Mutations in an antibody Fv modelled against emfourin

The starting design is an antibody Fv that sits on emfourin, a protealysin inhibitor from an unclassified Frankia, mainly through its heavy chain (HC), with the light chain (LC) at one edge. All structures and effects reported here are unverified predictions from a structural model.

Target sequence: MRVELERSGGFAGLTLRAVLDTDQLPPDQARKTEAALNTIRWDDQPPSPKGADYYQYQLTVTDPTGRQRSTTLYEPQIPTTLRPLLHQLVARGQLSS

Starting design: VH: EVHLVESGGALVKPGGSLKLSCAASGFTFSGHFMSWVRQTPDKRLEWVATISAGGIEIYYPDSVKGQFTISRDNAKNTLYLQMSSLKSEDTAMYYCSILRPSGLSYWGQGTSVTVSS VL: DVLMTQTPLSLPVSLGDQASISCKSSQSLVNSKGNNFLEWYLQKPGQSPKLLVYKASNRASGVPDRFSGSGSGTDFTLKISRVEAEDLGTYYCFQILQEPMAFGGGTKLEIK

Structure prediction before any mutation:
């Protein structure tokens, strides 16, 4: 599956964009990534938190059939199980101003 | 009403380690990016670390990467800076600050670190 | 890395003078929305730095209107229309757009 990240918000207004294909991961890492993504409530857009300068993470997953799921999460809404994936995506990411 | 108090600065020998703390009050600590900034004896200011509100994302300049570790405990409203392998060029006043789109809007009074043989 | 160059390094003035401080960056500090992520700080003797101006031209709360920031892209200026004794100290520019974030070297405002 193809995982796309757009990170925005925070203090400087830069957008980070990253892409990861789980077919390019070691099998164990791919399974952990897919399991973590399945914990997300993809059809439930959580409300924006108030009074804070959070990063906003937009995740889009495209399965092998071409179906897409998308959600937007603010930093406190990120499950702990997704943190390794986010770190990997951010490390691959490209900033735009 | 915003209050930041740094502590843990000391005189240490080269190669030593030190952990700084910043106690925060008067704002929603868990909702803000926090930074450490140092001022060397020549009065230059240097950004040394930033941590996102939830602690997921952390930034360092190359000059301290691998040497310093920023962390936070949102339950205790406390920011930390773990310093290791200290060198004479790490001698500075260390400030914590709130990083906002409007800049480093509040600063503590600083804690002094001296690295000397 | 973005280089931040402040001029002059020292600025001797008489009280009541206008003062002008320059900050130049090696890369643009404007984002896609047209905001310039350049800030000015004053550190008075014996005190922590304090924010004066953010996004190049916005005065922070409580900052007198004799302070004005201007500029865009790579060239920025802080002006003080009438210097008062409380304005003495060291001024720093700071950029938060490009990683690593960086301060200028400082400009010391002092009495002739």
């Amino acid at each position: 599956m193809r995982v796309e990240l757009e990170r925005s918000g925070g203090f400087a207004g830069l957008t980070l964009r990253a892409v990861l294909d789980t077919d390019q991961l070691p099998p164990d890492q791919a399974r952990k990534t897919e399991a973590a993504l399945n914990t997300i409530r993809w059809d439930d857009q959580p409300p924006s938190p108030k009074g804070a300068d959070y990063y906003q993470y937009q995740l889009t997953v495209t399965d092998p059939t071409g179906r897409q799921r998308s959600t937007t999460l603010y930093e406190p809404q990120i499950p702990t199980t997704l943190r390794p994936l986010l770190h990997q995506l951010v490390a691959r990411g490209q900033l735009s101003s | 009403e915003v209050h930041l108090v740094e502590s843990g600065g000391a005189l240490v020998k080269p190669g030593g380690s030190l952990k700084l703390s910043c106690a925060a009050s008067g704002f929603t600590f868990s909702g803000h990016f926090m930074s450490w900034v140092r001022q060397t004896p020549d009065k230059r200011l240097e950004w040394v670390a930033t941590i996102s509100a939830g602690g997921i994302e952390i930034y360092y300049p190359d000059s301290v990467k691998g040497q310093f570790t920023i962390s936070r405990d949102n339950a205790k409203n406390t920011l930390y800076l773990q310093m290791s392998s200290l060198k004479s060029e790490d001698t500075a006043m260390y400030y914590c600050s709130i990083l906002r789109p409007s800049g480093l809007s509040y600063w503590g009074q600083g804690t002094s670190v001296t690295v000397s043989s | 890395d973005v280089l931040m160059t402040q001029t002059p390094l020292s600025l001797p003035v008489s009280l009541g003078d206008q003062a002008s401080i320059s900050c130049k960056s090696s890369q643009s500090l404007v984002n896609s929305k047209g905001n310039n992520f350049l800030e000015w700080y004053l550190q008075k003797p014996g005190q922590s730095p304090k924010l004066l101006v953010y996004k190049a031209s916005n005065r922070a709360s409580g900052v007198p209107d004799r302070f004005s920031g201007s500029g865009s892209g790579t060239d920025f200026t802080l002006k003080i229309s009438r210097v008062e004794a409380e304005d003495l100290g060291t001024y720093y520019c700071f950029q938060i757009l490009q990683e690593p974030m960086a301060f200028g070297g400082g400009t010391k405002l002092e009495i002739k």

Residues are numbered sequentially along each chain, not by an antibody scheme. CDR-H2 lies across the target's strand residues Arg7, Tyr55 and Tyr57 and reaches helical Glu75, Arg83 and His87. CDR-H1 and CDR-H3 meet target Asp53 in one loop, while both chains surround target Phe11 in another. Each trial is compared with the reference, the best design so far.

The first trial combines HC Glu57 to Met, LC Ser32 to Asn and LC Met101 to Trp. HC Glu57 forms a salt bridge with target Arg7, hydrogen-bonds to Tyr57 and packs on Tyr55; the LC residues touch target Ser97 and Phe11, respectively. In the model, the combination appears to compromise binding. Both LC positions keep their partners, while HC Met57 rests on target Tyr55 and Val90 without the polar bonds. Leaving target Arg7 unpaired is a plausible cause, though no mutation is isolated.

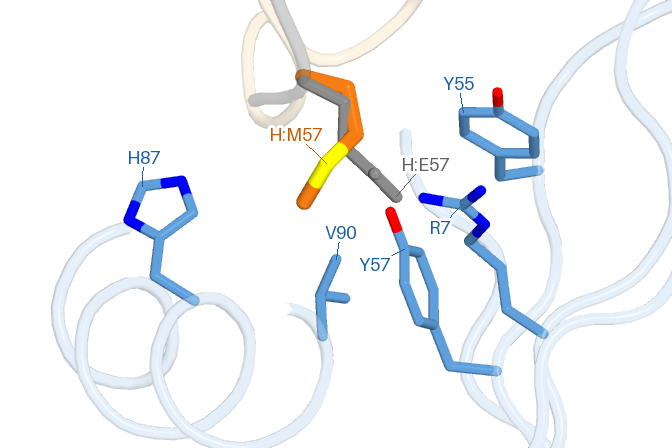
HC Glu57 to Met near target Arg7, Tyr55, Tyr57 and Val90, with the old side chain gray, the new one orange and target residues blue. The close-ups each come from a single predicted structure, whose polar contacts are dashed; the discussion ignores those that don't recur across predictions.

Next is HC Leu99 to Arg, at a CDR-H3 position against target Phe11. Predicted binding stays put. Arginine touches the same ring, its long aliphatic stem perhaps standing in for leucine.

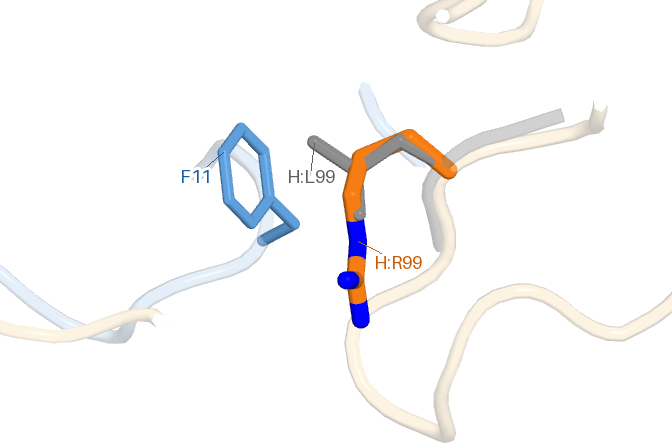
HC Leu99 to Arg beside target Phe11.

HC Gly55 to Tyr alters a CDR-H2 residue whose backbone hydrogen-bonds to target Glu75. Introducing it lowers the predicted affinity. The tyrosine lies against target Arg83, which HC Ile56 no longer touches, and the backbone bond is lost. The loop may need glycine's flexibility to make that bond.

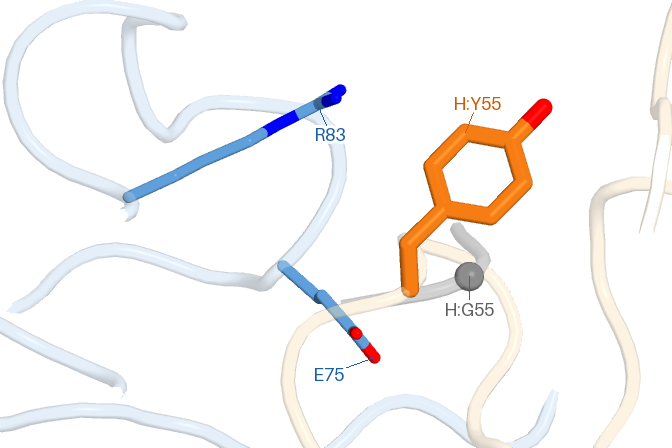
HC Gly55 to Tyr with target Glu75 and Arg83.

The binder is next changed by HC Tyr59 to His. This CDR-H2 tyrosine hydrogen-bonds to target Arg7 and Tyr55 and also packs on the latter. What follows is a predicted enhancement, and the variant becomes the reference. Histidine keeps only the bond to target Tyr55. HC Glu57 gains target Val90, and LC contacts shift away from target Phe11 and Ala12 toward Gly13. The contacts do not clearly explain the gain.

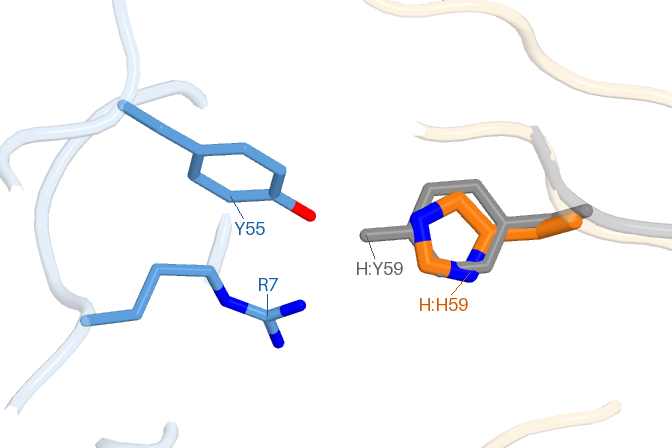
HC Tyr59 to His with target Arg7 and Tyr55.

HC Ile56 to Phe changes a CDR-H2 residue that packs on target Glu75, Ile78 and Arg83, with backbone bonds to Glu75 and His87. Set against the reference, its predicted binding is superior, and it is carried forward. Phenylalanine retains these contacts and adds packing on target Tyr57, Leu86 and His87. The larger ring probably fills this partly hydrophobic pocket more completely.

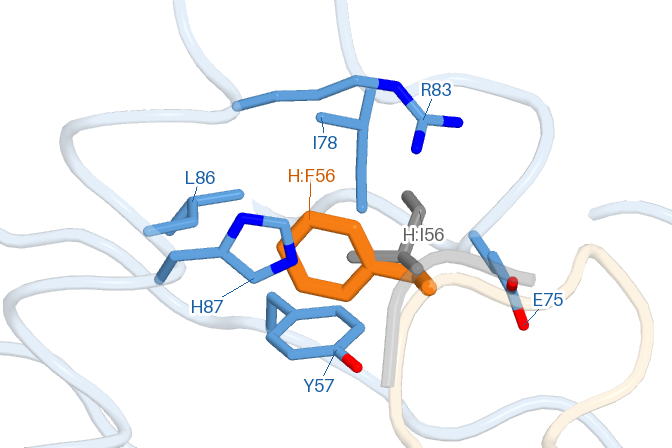
HC Ile56 to Phe among target Tyr57, Glu75, Ile78, Arg83, Leu86 and His87.

The following trial joins HC Phe33 to Ala, Ala53 to Tyr and Pro101 to Tyr. HC Phe33, in CDR-H1, touches target Phe11, Asp53 and Tyr55; HC Ala53 touches target Tyr54 and bonds to Glu75 through its backbone; HC Pro101 touches target Asp53. According to the model, the set appears to compromise binding severely. No reliable placement emerges, so new contacts cannot be assigned. Removing a central ring while adding bulk at two other sites may spoil the fit.

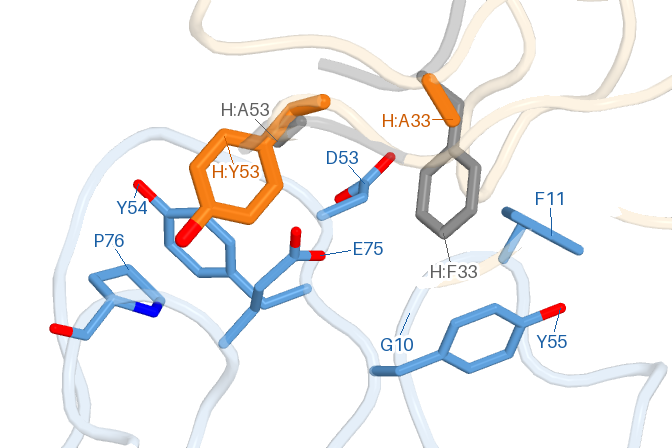
HC Ala53 to Tyr and Phe33 to Ala near target Phe11, Asp53, Tyr54, Tyr55 and Glu75.

Another trial combines HC Gly54 to Asn, Phe56 to Leu and Leu99 to Ile. The old residues supply, respectively, a backbone bond to target Glu75, the pocket ring and contact with target Phe11. Predicted binding goes down sharply. HC Asn54 touches Glu75 without the bond, and neither HC Leu56 nor Ile99 holds a consistent contact. The vacated pocket may matter, but the three effects cannot be separated.

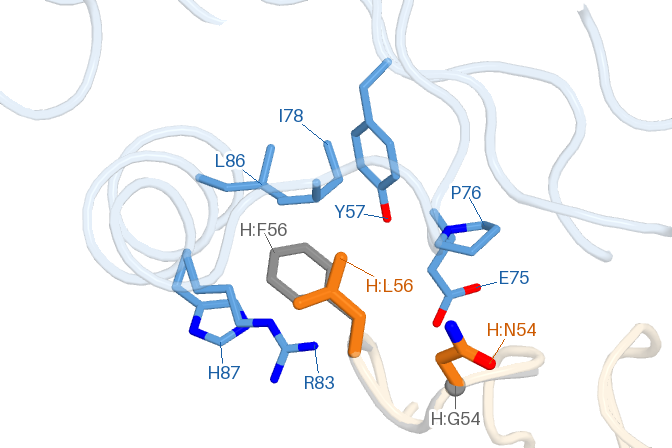
HC Phe56 to Leu and Gly54 to Asn near target Tyr57, Glu75, Ile78, Arg83, Leu86 and His87.

LC Phe37 to Tyr adds a hydroxyl to a CDR-L1 ring resting on target Gly13. With it, the binder keeps its predicted affinity. The ring still meets Gly13 and the hydroxyl finds no target partner, while LC Ser32 loses a backbone partner at target Ser97 without evident cost.

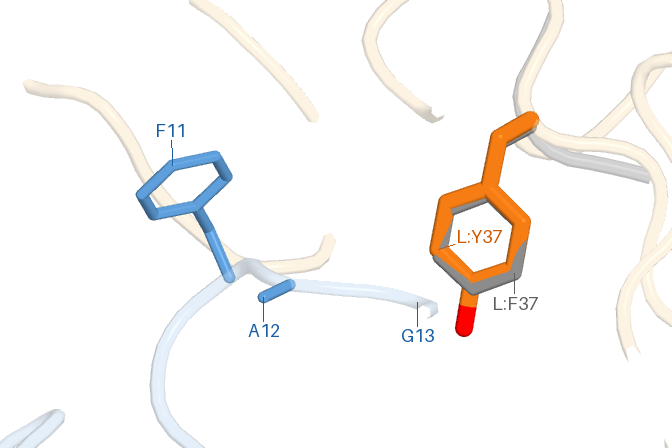
LC Phe37 to Tyr near target Phe11, Ala12 and Gly13.

In CDR-L3, LC Ile96 to Met replaces a residue that only grazes target Phe11. The model gives no net effect on binding. Flexible methionine does reach the ring, but the added contact seems to be worth little.

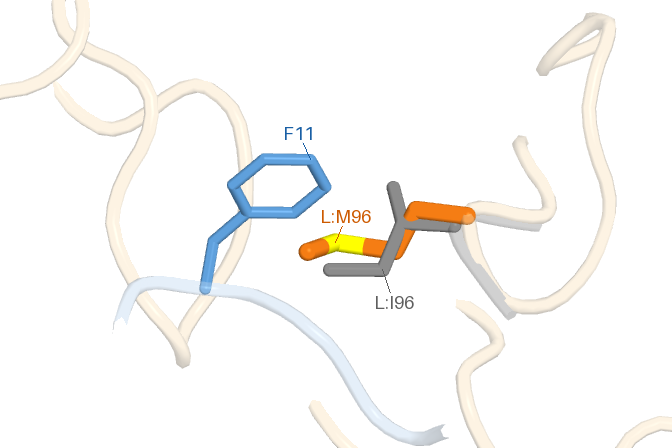
LC Ile96 to Met beside target Phe11.

LC Ile96 to Tyr places an aromatic side chain at the same lightly touching position. Its predicted binding is indistinguishable from that of the reference. Tyrosine also just brushes target Phe11, and LC Phe37 regains target Ala12. Together, the two substitutions suggest a tolerant, peripheral site.

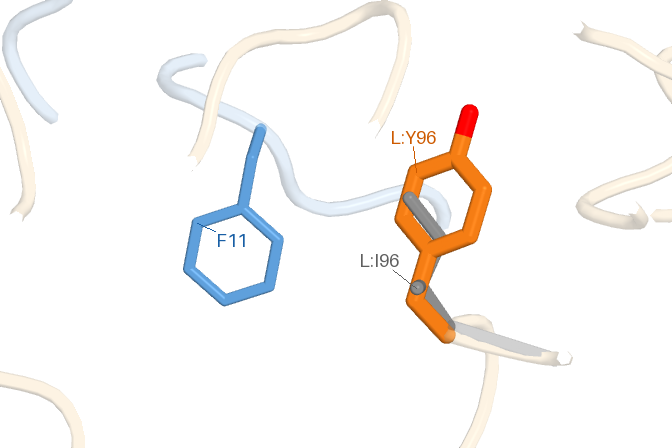
LC Ile96 to Tyr beside target Phe11.

HC Pro101 to Leu changes the CDR-H3 residue lying against target Asp53. In the model, it appears to weaken binding. Leucine touches target Gly10, Phe11 and Asp53 and gains a backbone bond to Asp53. However, Asp53 loses its salt bridge with HC Arg100 and its backbone bond with HC Gly31. Proline's rigidity may support interactions worth more than the added packing.

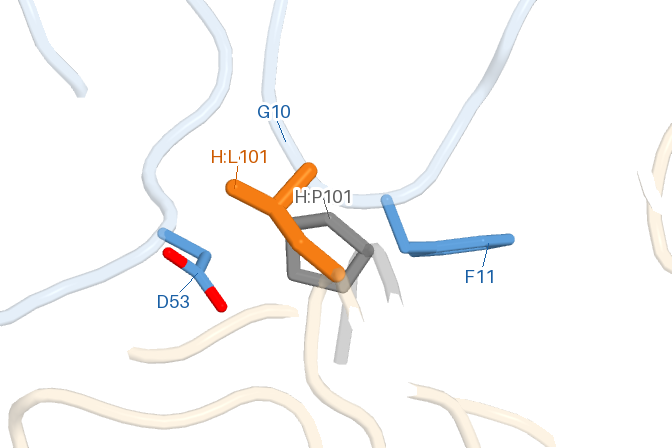
HC Pro101 to Leu with target Gly10, Phe11 and Asp53.

HC Gly31 to Asn, Gly54 to Tyr and Leu99 to Arg are then tried together. The two glycines make backbone bonds to target Asp53 and Glu75, respectively, and the leucine touches target Phe11. Predicted binding goes up, and all three mutations enter the reference. Each position keeps its earlier interaction. HC Asn31 also touches target Ala52 and hydrogen-bonds to target Tyr54, while HC Tyr54 packs on target Tyr54, Glu75 and Pro76. HC Ser30 and His32 gain bonds to target Tyr54 and Asp53, respectively. Since HC Arg99 was neutral alone in an earlier background, the gain probably comes from one or both glycine replacements, which cover more surface while preserving the backbone bonds.

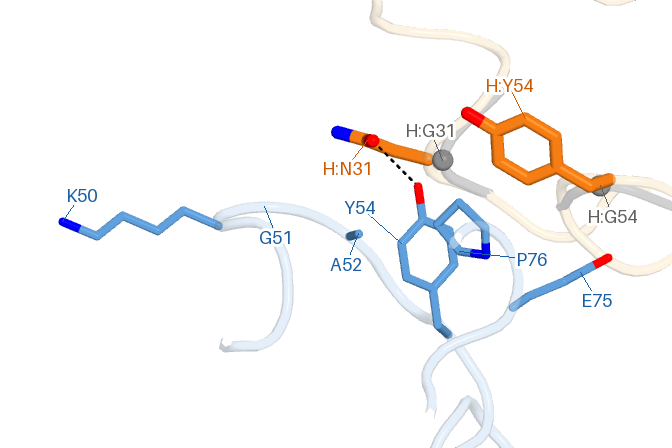
HC Gly31 to Asn and Gly54 to Tyr near target Ala52, Tyr54, Glu75 and Pro76.

A further trial combines HC Phe33 to Trp, Phe56 to Asn and Arg99 to Tyr. HC Phe33 touches target Phe11 and Tyr55, HC Phe56 fills the pocket, and HC Arg99 touches target Phe11. Introducing these greatly lowers the predicted affinity. The binder shifts, and CDR-H1 loses several contacts with the target's Asp53 loop. HC Trp33 and Tyr99 find additional partners, but HC Asn56 touches only target His87. A small polar side chain probably suits the pocket poorly, although the two new rings could also drive the shift.

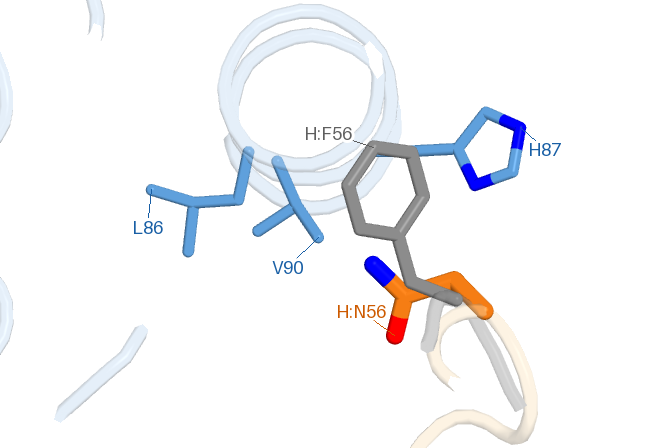
HC Phe56 to Asn near target Leu86, His87 and Val90, with the old binder laid onto the new pose.

HC Tyr54 to Phe removes the hydroxyl from the ring lying on target Tyr54, Glu75 and Pro76. No net effect on binding is predicted. The packing and the backbone bond to Glu75 persist, suggesting that the hydroxyl is dispensable.

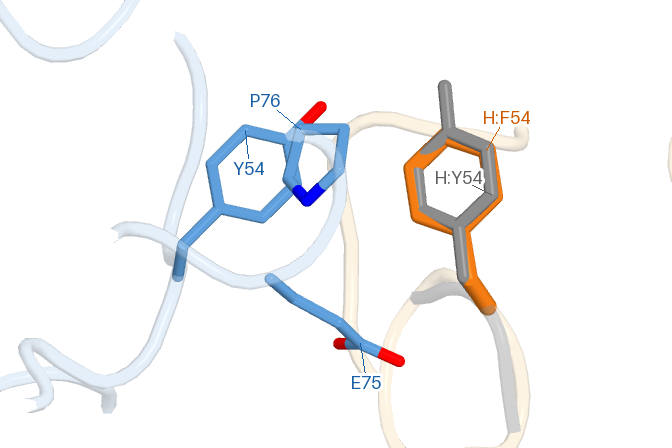
HC Tyr54 to Phe with target Tyr54, Glu75 and Pro76.

HC Ala53 to Lys lengthens a CDR-H2 residue that touches target Tyr54 and bonds to Glu75 through its backbone. Against the reference, its predicted binding is far inferior. Lysine forms a salt bridge with target Asp53, but the Glu75 bond disappears, as do HC Ser30's bond to target Tyr54 and HC Asn31's contacts with target Ala52 and Asp53. The long side chain likely crowds CDR-H1 away from the target.

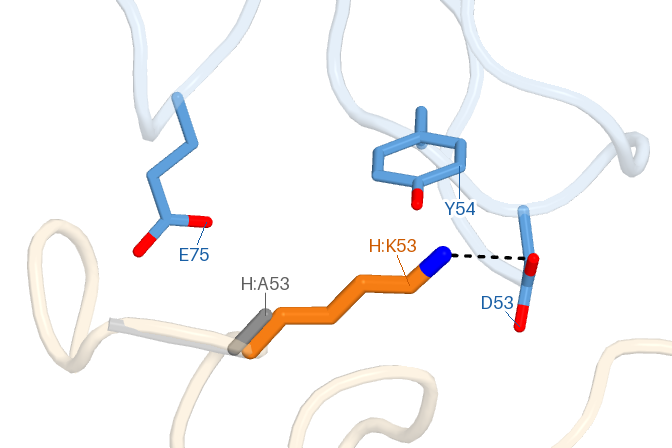
HC Ala53 to Lys with target Asp53, Tyr54 and Glu75.

The best design overall carries HC Gly31 to Asn, Gly54 to Tyr, Ile56 to Phe, Tyr59 to His and Leu99 to Arg, with the LC unchanged. Its interface is confidently modelled, and its predicted binding is far better than that of the starting design.

Final design: VH: EVHLVESGGALVKPGGSLKLSCAASGFTFSNHFMSWVRQTPDKRLEWVATISAYGFEIHYPDSVKGQFTISRDNAKNTLYLQMSSLKSEDTAMYYCSIRRPSGLSYWGQGTSVTVSS VL: DVLMTQTPLSLPVSLGDQASISCKSSQSLVNSKGNNFLEWYLQKPGQSPKLLVYKASNRASGVPDRFSGSGSGTDFTLKISRVEAEDLGTYYCFQILQEPMAFGGGTKLEIK

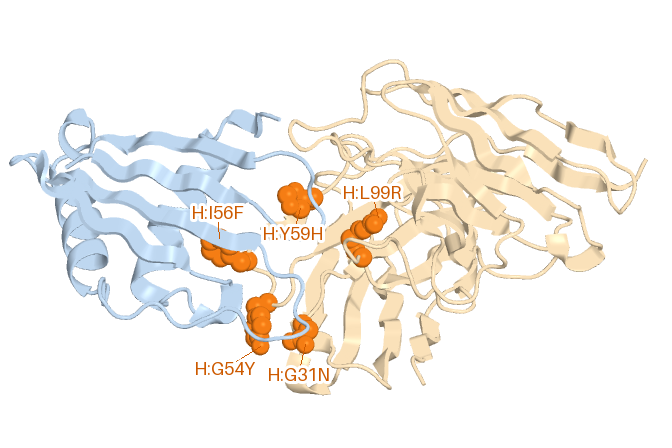
The final complex, with the target pale blue, the binder pale orange and side chains that differ from the start as orange spheres.

For this target, the predictions favor an interface carried by the HC. CDR-H2 does best with phenylalanine at HC 56 in the pocket around target Tyr57, Ile78, Leu86 and His87, histidine at HC 59, and small residues at HC 53 and 55 that preserve backbone bonds to target Glu75. Target Asp53 is best served by CDR-H1 hydrogen bonds and the HC Arg100 salt bridge, with proline at HC 101. Evidence from combined mutations also supports asparagine at HC 31, an aromatic ring at HC 54, phenylalanine at HC 33 against target Phe11 and Tyr55, and glutamate at HC 57 opposite target Arg7. HC 99 accepts leucine or arginine, and the substitutions at LC 37 and 96 make little difference. The predictions argue against bulk at HC 53 or 55, smaller side chains at HC 56, and new contacts gained at the expense of the hydrogen bonds around target Asp53 and Glu75.